Q: The target is a PadR N-terminal domain-containing transcription regulator from a Candidatus Bathyarchaeota archaeon: MYFNIIKELYKDDLLKIKMMKMSEMEEELVRGVIRNLSRLIILWILRQESRSGYNVLKEMQRLTEQKFHPGIVYPLLYELEDETFISGEWVRKNKRRIKRYTITEKGKELLNRLHRLFEFPMKEILHDFLSNKNS

The starting design is a 73-residue minibinder: MMSEEDYRRFLDELLRKLKDVERRFENGEIDEKTFIDRASSILAAAIFVKLAKGSDMTSEDVEAAMEFFLGDQ

The predicted pose of the binder on its target:
């Protein structure tokens, strides 16, 4: 099945005009859009089970086949926690304290409303978006 | 299921928001960082609204998603 939803959105005057003429600002806007979509991916990852921030980063990389810098992922976790979509708890594991994140009822309710989006593999959505940028 | 009327209304609202943010940036009322933050949130919401078209998502579901992407803007 060909997944062209991202490419169809790219044809909209709202996105197409803003992307055509910009160099550095266009790149920053695209990164901002990816950051916003990554917030949903993080919620989906944590819906499956509670995880440390490191494991969230690894799961994002596995699902999207993209490299993510900790400096991008951890601020997203902080934002979601501040907005109460997830909660963090320090737990002791062996000699270390690890912060584990758990999705809240608010986060679960959001994902339940958005369940249609997760019928498509998130890997394909992000790959199409990133491939459109590189072409 | 979102109606065609609600779909167009959501996109029109997002377009108006984007034009307002763009105007404020061009007028120097907001800086580049603020423009990028707000504009990217609006664009993410627009992507979602287009993804929701033709799905079984309701207008209420779409409003919840817009609130998630836009926050208090």
């Amino acid at each position: 099945m060909y997944f062209n939803i991202i490419k169809e959105l790219y044809k909209d005057d709202l996105l197409k005009i803003k992307m055509m003429k910009m160099s550095e600002m266009e790149e920053e806007l695209v990164r901002g859009v990816i950051r916003n979509l990554s917030r949903l991916i993080i919620l989906w990852i944590l819906r499956q089970e509670s995880r440390s921030g490191y494991n969230v980063l690894k799961e994002m990389q596995r699902l999207t086949e993209q490299k993510f810098h900790p400096g991008i992922v951890y601020p997203l976790l902080y934002e979601l926690e501040d907005e109460t979509f997830i909660s963090g708890e320090w737990v002791r594991k062996n000699k270390r304290r690890i912060k584990r994140y758990t999705i809240t009822e608010k986060g679960k309710e959001l994902l339940n409303r958005l369940h249609r989006l997760f019928e498509f593999p998130m890997k394909e959505i992000l790959h199409d978006f990133l491939s459109n940028k590189n072409s | 299921m979102m109606s065609e009327e609600d779909y167009r209304r959501f996109l029109d609202e997002l377009l108006r928001k984007l034009k307002d943010v763009e105007r404020r940036f061009e007028n120097g009322e907001i800086d580049e960082k603020t423009f990028i933050d707000r504009a990217s949130s609006i664009l993410a919401a627009a992507i979602f609204v287009k993804l929701a078209k033709g799905s079984d998502m309701t207008s209420e579901d779409v409003e919840a998603a817009m609130e998630f992407f836009l926050g208090d803007q």

How does it sit?

A: The binder's helix 2 lies along target Met25 to Asn36, with helix 1 alongside. The following loop meets target Arg116, and helix 3 sets Phe68 in a largely hydrophobic pocket. All structures and effects here are computed, with no laboratory measurement.

Q: In the binder, Leu18 touches target Leu14, Ser41 grazes target Asn36, Ile47 and Lys50 meet target Leu9, and Lys50 pairs with target Asp12. After p.Leu18Asp/p.Ser41Glu/p.Ile47Gln/p.Lys50Glu, is binding more or less avid?

A: Less avid, by prediction. No reliable pose emerges, but lost hydrophobic surface and repulsion from target Asp12 are plausible causes.

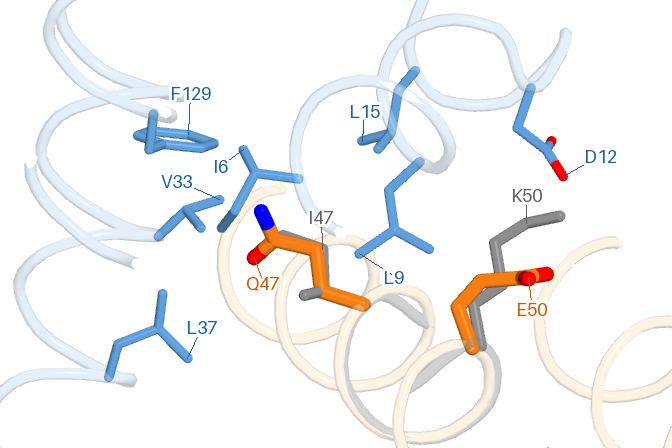
Mutations p.Ile47Gln/p.Lys50Glu are overlaid on the earlier pose near target Leu9 and Asp12, with old side chains gray, new ones orange and target residues blue. These views use one predicted model apiece and draw its polar contacts as dashes; the description keeps to bonds found in a majority of the models.

Q: Binder Ile47 touches target Leu9, Phe48 meets target Leu114 and Leu117, Asp61 pairs with target Arg113, and Phe68 fills its pocket. Claim: p.Ile47Tyr/p.Phe48Met/p.Asp61Glu/p.Phe68Trp leaves binding about equal. True or false?

A: False; predicted binding is worse. The pose shifts, Tyr47 reaches target Phe129, Met48 keeps only target Leu117, and Glu61 pairs with target Arg116. Trp68 loses target Leu43, Leu80 and a backbone hydrogen bond to Arg39, suggesting a poor fit, though no mutation is isolated.

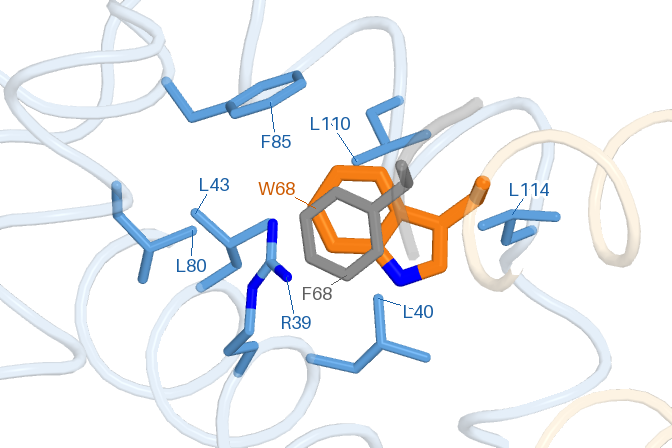
Mutation p.Phe68Trp is shown among target Arg39, Leu43, Leu80 and Phe85.

Q: Binder Phe35 rests on target Met25. Is p.Phe35Ala bad news for binding?

A: Yes, the prediction is weaker binding. Alanine makes no lasting contact, probably being too short to reach the methionine.

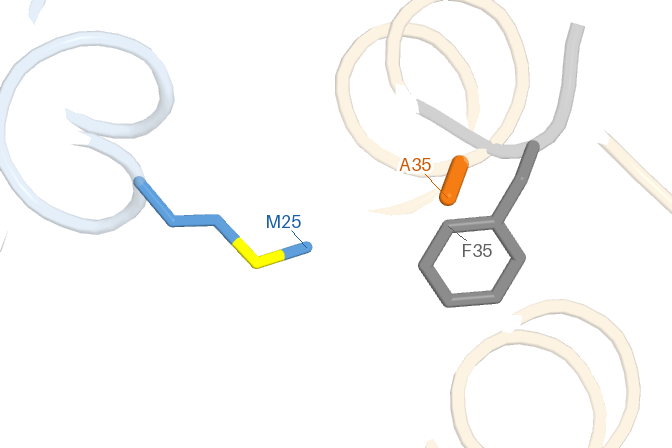
Mutation p.Phe35Ala appears beside target Met25.

Q: Binder Leu18 touches target Leu14, Glu32 target Met25, Leu43 target Leu15 and Val33, and Ala44 target Asn36. Does p.Leu18Met/p.Glu32Ala/p.Leu43Val/p.Ala44Ile tighten or loosen binding?

A: It loosens modelled binding. Ile44 reaches target Val33, Asn36 and Leu37, but Met18 and Ala32 disengage and Val43 only grazes target Val33. The losses may outweigh the added packing.

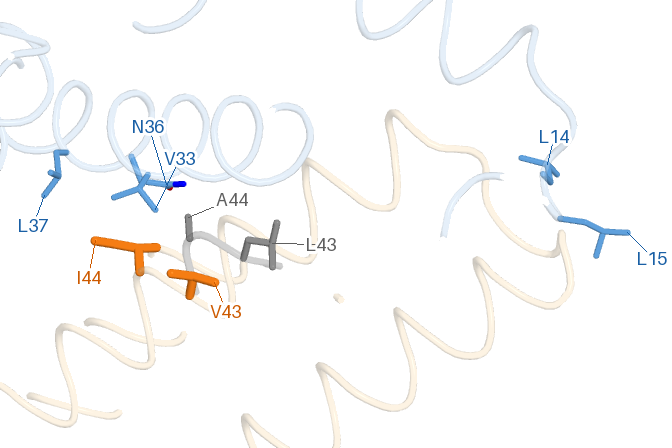
Mutations p.Leu43Val/p.Ala44Ile appear with target Val33, Asn36 and Leu37.

Q: Claim: p.Leu43Val alone, shortening the side chain against target Leu15 and Val33, binds about like the parent sequence. True?

A: True, as computed. Valine still touches target Val33, which apparently suffices. The starting design remains the parent sequence.

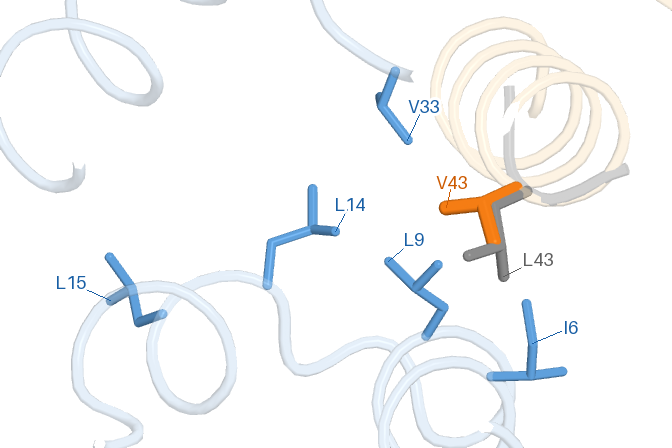
Mutation p.Leu43Val is shown near target Leu15 and Val33.

Q: Binder Glu32 lies against target Met25. Does p.Glu32Arg hurt?

A: No, it helps predicted binding and is carried forward. Arginine keeps that contact and adds a salt bridge to target Glu28, so replacing a like charge with an opposite one probably explains the gain.

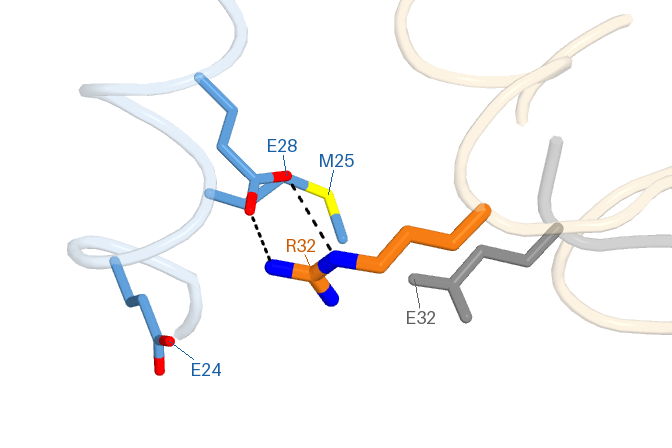
Mutation p.Glu32Arg appears with target Glu24, Met25 and Glu28.

Q: Binder Phe25, in helix 1, also touches target Met25. Is binding stronger or weaker after p.Phe25Ile?

A: Neither, in the prediction, so Phe25 stays. Isoleucine only brushes the methionine, but binder Leu15 and Leu18 gain contacts that may compensate.

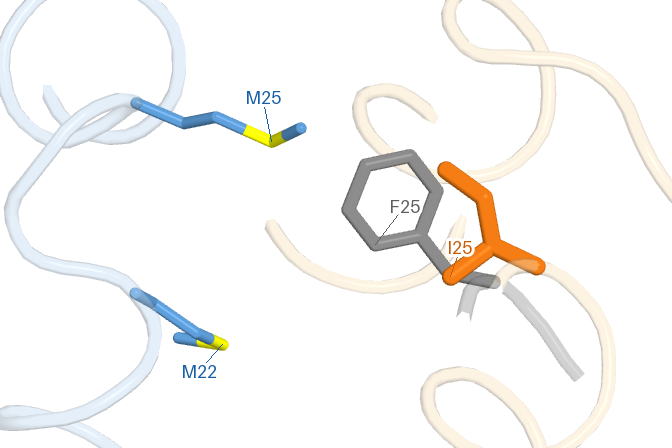
Mutation p.Phe25Ile is drawn beside target Met22 and Met25.

Q: Binder Phe48, in helix 2, meets target Leu114 and Leu117. True or false: p.Phe48Ile makes little difference?

A: False; modelled binding improves, and this becomes the parent sequence. Isoleucine retains only target Leu117, so the contacts don't explain the gain; perhaps a smaller side chain fits more easily.

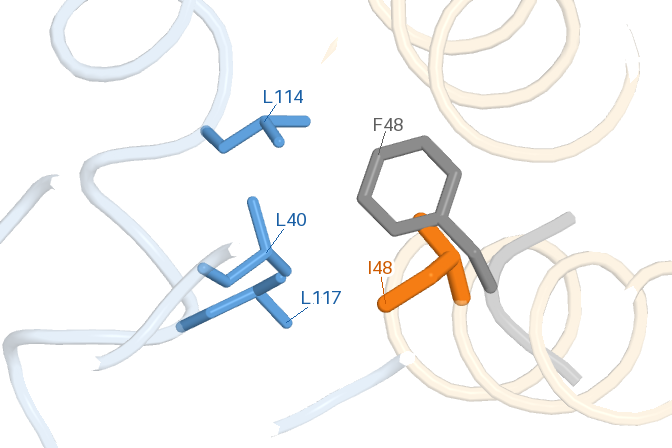
Mutation p.Phe48Ile appears among target Leu40, Leu114 and Leu117.

Q: Ser55, in the binder's loop, touches target Arg116. Is p.Ser55Ile bad news?

A: Neither good nor bad for predicted binding, and it isn't kept. Isoleucine adds target Leu117 and Phe120, yet the extra contact brings no evident benefit.

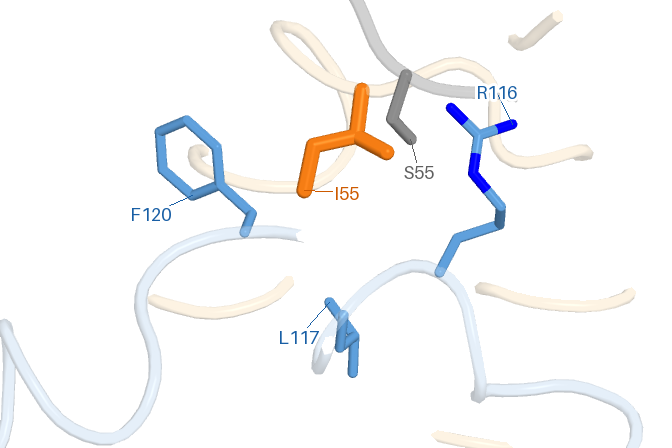
Mutation p.Ser55Ile is shown with target Arg116, Leu117 and Phe120.

Q: Binder Leu43 now touches target Ile6 and Val33, Ala65 target Leu114, Phe68 its pocket, and Phe69 target Asn36 and Leu40. Does p.Leu43Asp/p.Ala65Leu/p.Phe68Tyr/p.Phe69Ile bind more or less avidly?

A: Far less avidly, as modelled. Leu65 adds target Leu40, but Asp43 and Ile69 make only glancing contact, and Tyr68 loses target Arg39, Leu43 and Leu80. Polar groups in hydrophobic surroundings may contribute.

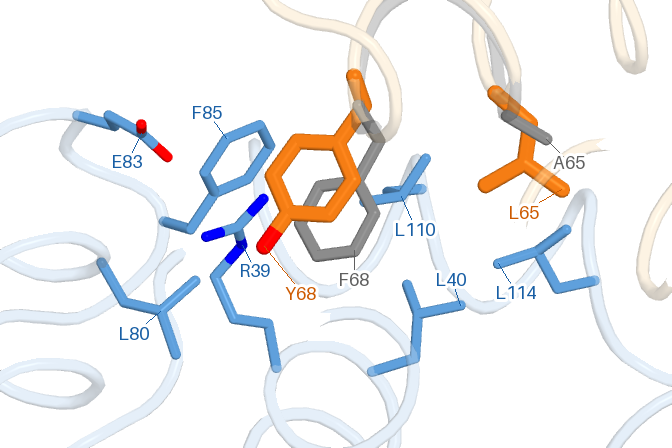
Mutations p.Ala65Leu/p.Phe68Tyr appear among target Leu40, Phe85, Leu110 and Leu114.

Q: Binder Ala64, in helix 3, skims target Leu110 and Arg113. Claim: p.Ala64Glu binds about equally. True?

A: False; computed binding is worse. Glutamate lies against target Arg113 without a salt bridge, so its charge may go uncompensated beside the pocket.

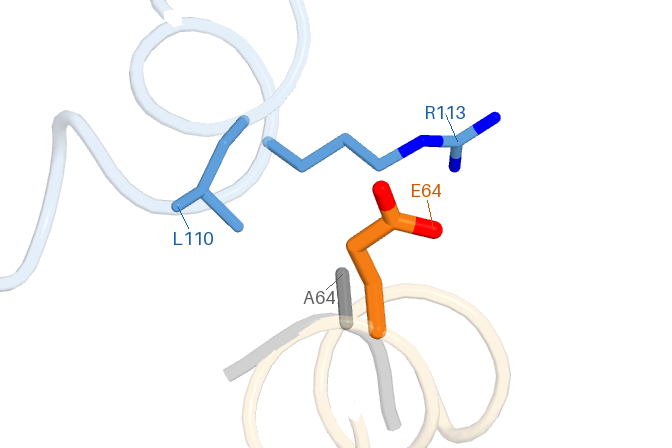
Mutation p.Ala64Glu is drawn beside target Leu110 and Arg113.

Q: In the parent sequence, Leu11 touches target Leu9, Leu43 target Ile6 and Val33, Ile47 target Phe129, and Ser55 target Arg116. Does p.Leu11Glu/p.Leu43Val/p.Ile47Thr/p.Ser55Ile harm binding?

A: No, predicted binding improves, and all four are carried forward. The pose shifts: Glu11 has no stable contact, Val43 meets target Val33 and Phe129, Thr47 target Leu37, and Ile55 target Arg116 and Phe120. Smaller side chains may let helix 2 settle differently, but this design singles out no mutation.

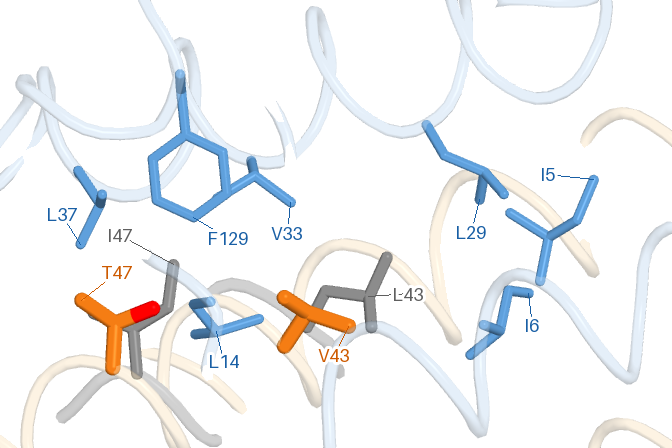
Mutations p.Leu43Val/p.Ile47Thr appear with target Val33, Leu37 and Phe129.

Q: Binder Ile48 now sits against target Leu37 and Leu117. Does p.Ile48Trp strengthen or weaken binding?

A: It greatly weakens modelled binding. Tryptophan adds target Leu40, but binder Ser40 loses its hydrogen bond to target Asn36, suggesting that the bulky ring disturbs the seating of helix 2.

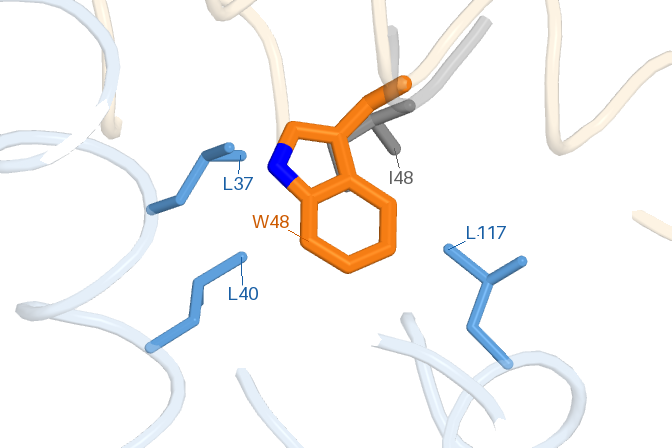
Mutation p.Ile48Trp is shown among target Leu37, Leu40 and Leu117.

Q: Binder Ile55 touches target Arg116 and Phe120. Claim: the reversion p.Ile55Ser leaves binding unchanged. True or false?

A: False; predicted binding drops. Serine only brushes target Arg116. Isoleucine's packing thus seems useful in this parent sequence, although it is neutral in the earlier one, perhaps because the pose differs.

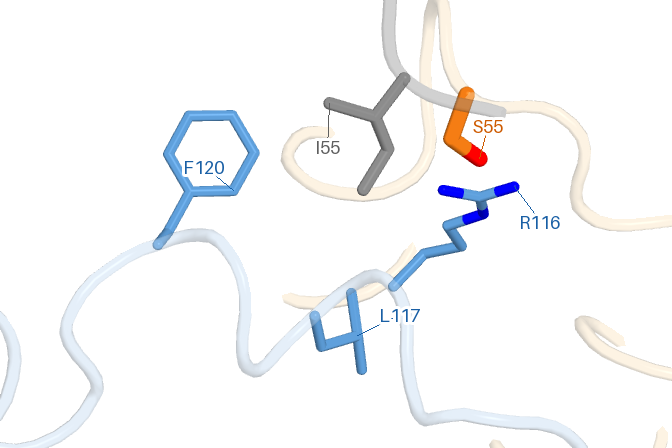
Mutation p.Ile55Ser appears near target Arg116, Leu117 and Phe120.

Q: Binder Arg32 pairs with target Glu28, Ile36 meets target Met25, Glu28 and Leu29, Ser41 hydrogen-bonds to target Asn36, and Thr47 touches target Leu37. Is p.Arg32Asn/p.Ile36Lys/p.Ser41Tyr/p.Thr47Phe bad news?

A: Yes, computed binding is far worse. The pose is too uncertain to assign contacts; removing the salt bridge and crowding the face of helix 2 could both matter.

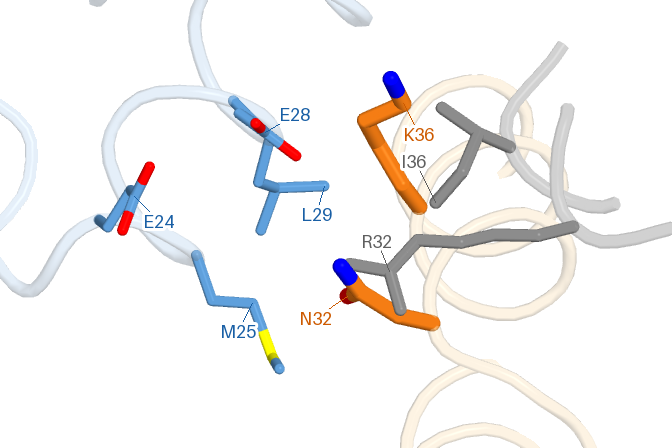
Mutations p.Arg32Asn/p.Ile36Lys are drawn with target Met25, Glu28 and Leu29.

Q: Binder Leu14 has no stable contact, Ile55 meets target Arg116 and Phe120, Met57 target Leu114, Arg116 and Leu117, and Phe68 its pocket. Is binding tighter or looser after p.Leu14Ile/p.Ile55Val/p.Met57Gln/p.Phe68Trp?

A: Much looser, by prediction. Ile14 stays disengaged, Val55 keeps only target Phe120, Gln57 only target Arg116, and Trp68 again misses target Leu43 and Leu80. Binder Asp56 also loses its salt bridge to target Arg116. The cost may well be shared.

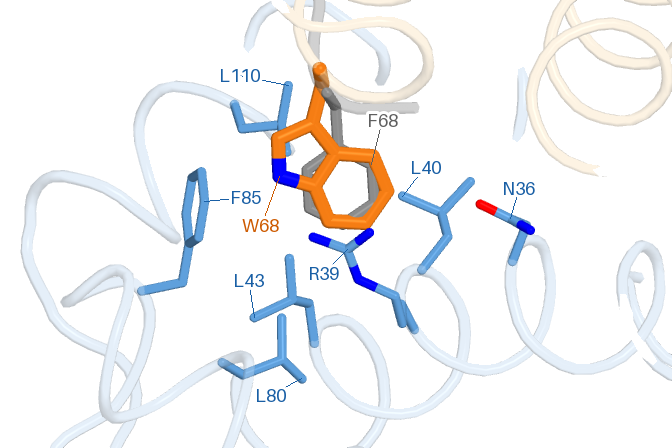
Mutation p.Phe68Trp appears among target Leu40, Leu43, Leu80 and Phe85.

Q: Claim: p.Ile48Tyr, replacing the isoleucine against target Leu37 and Leu117, binds about like the parent sequence. True?

A: False; predicted binding is far worse. Tyrosine trades target Leu37 for Leu114, and binder Asp56 no longer rests against target Arg116. Again, an aromatic ring seems too bulky here.

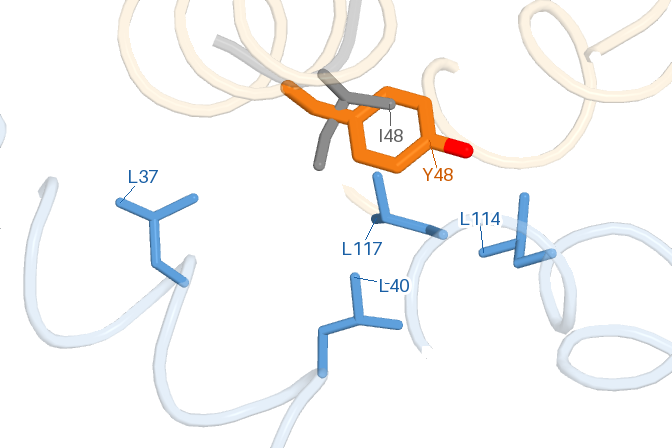
Mutation p.Ile48Tyr is shown with target Leu37, Leu114 and Leu117.

Q: Which design comes out best?

A: The one carrying p.Leu11Glu/p.Glu32Arg/p.Leu43Val/p.Ile47Thr/p.Phe48Ile/p.Ser55Ile, which has a confidently modelled interface and is predicted to bind far better than the start: MMSEEDYRRFEDELLRKLKDVERRFENGEIDRKTFIDRASSIVAAATIVKLAKGIDMTSEDVEAAMEFFLGDQ

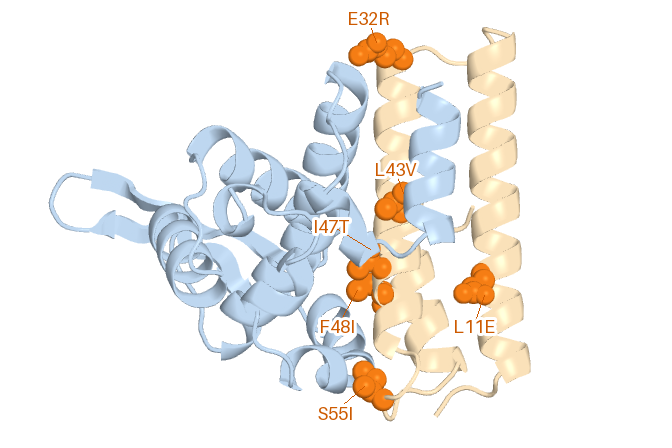
The final complex shows the target in pale blue and the binder in pale orange, with side chains that differ from the start as orange spheres.

Q: What does this target want from a binder?

A: The predictions favor a positive Arg32 opposite target Glu28, with hydrophobic Phe35 and Ile36 covering target Met25. Along helix 2 they favor compact side chains: Ser40 and Ser41 hydrogen-bonding to target Asn36, Val43 on target Val33, and Ala44, Thr47 and Ile48 on target Leu37. Binder Ile55 and Met57 supply hydrophobic contact in the loop, Asp56 and Asp61 pair with target Arg116 and Arg113, and Phe68 fills the pocket lined by target Leu43, Leu80 and Phe85.

They disfavor aromatic rings at binder position 48, alanine at 35, glutamate at 64 and, in the final pose, serine at 55. Larger or more polar rings at 68 also look unfavorable, though these appear only alongside other mutations.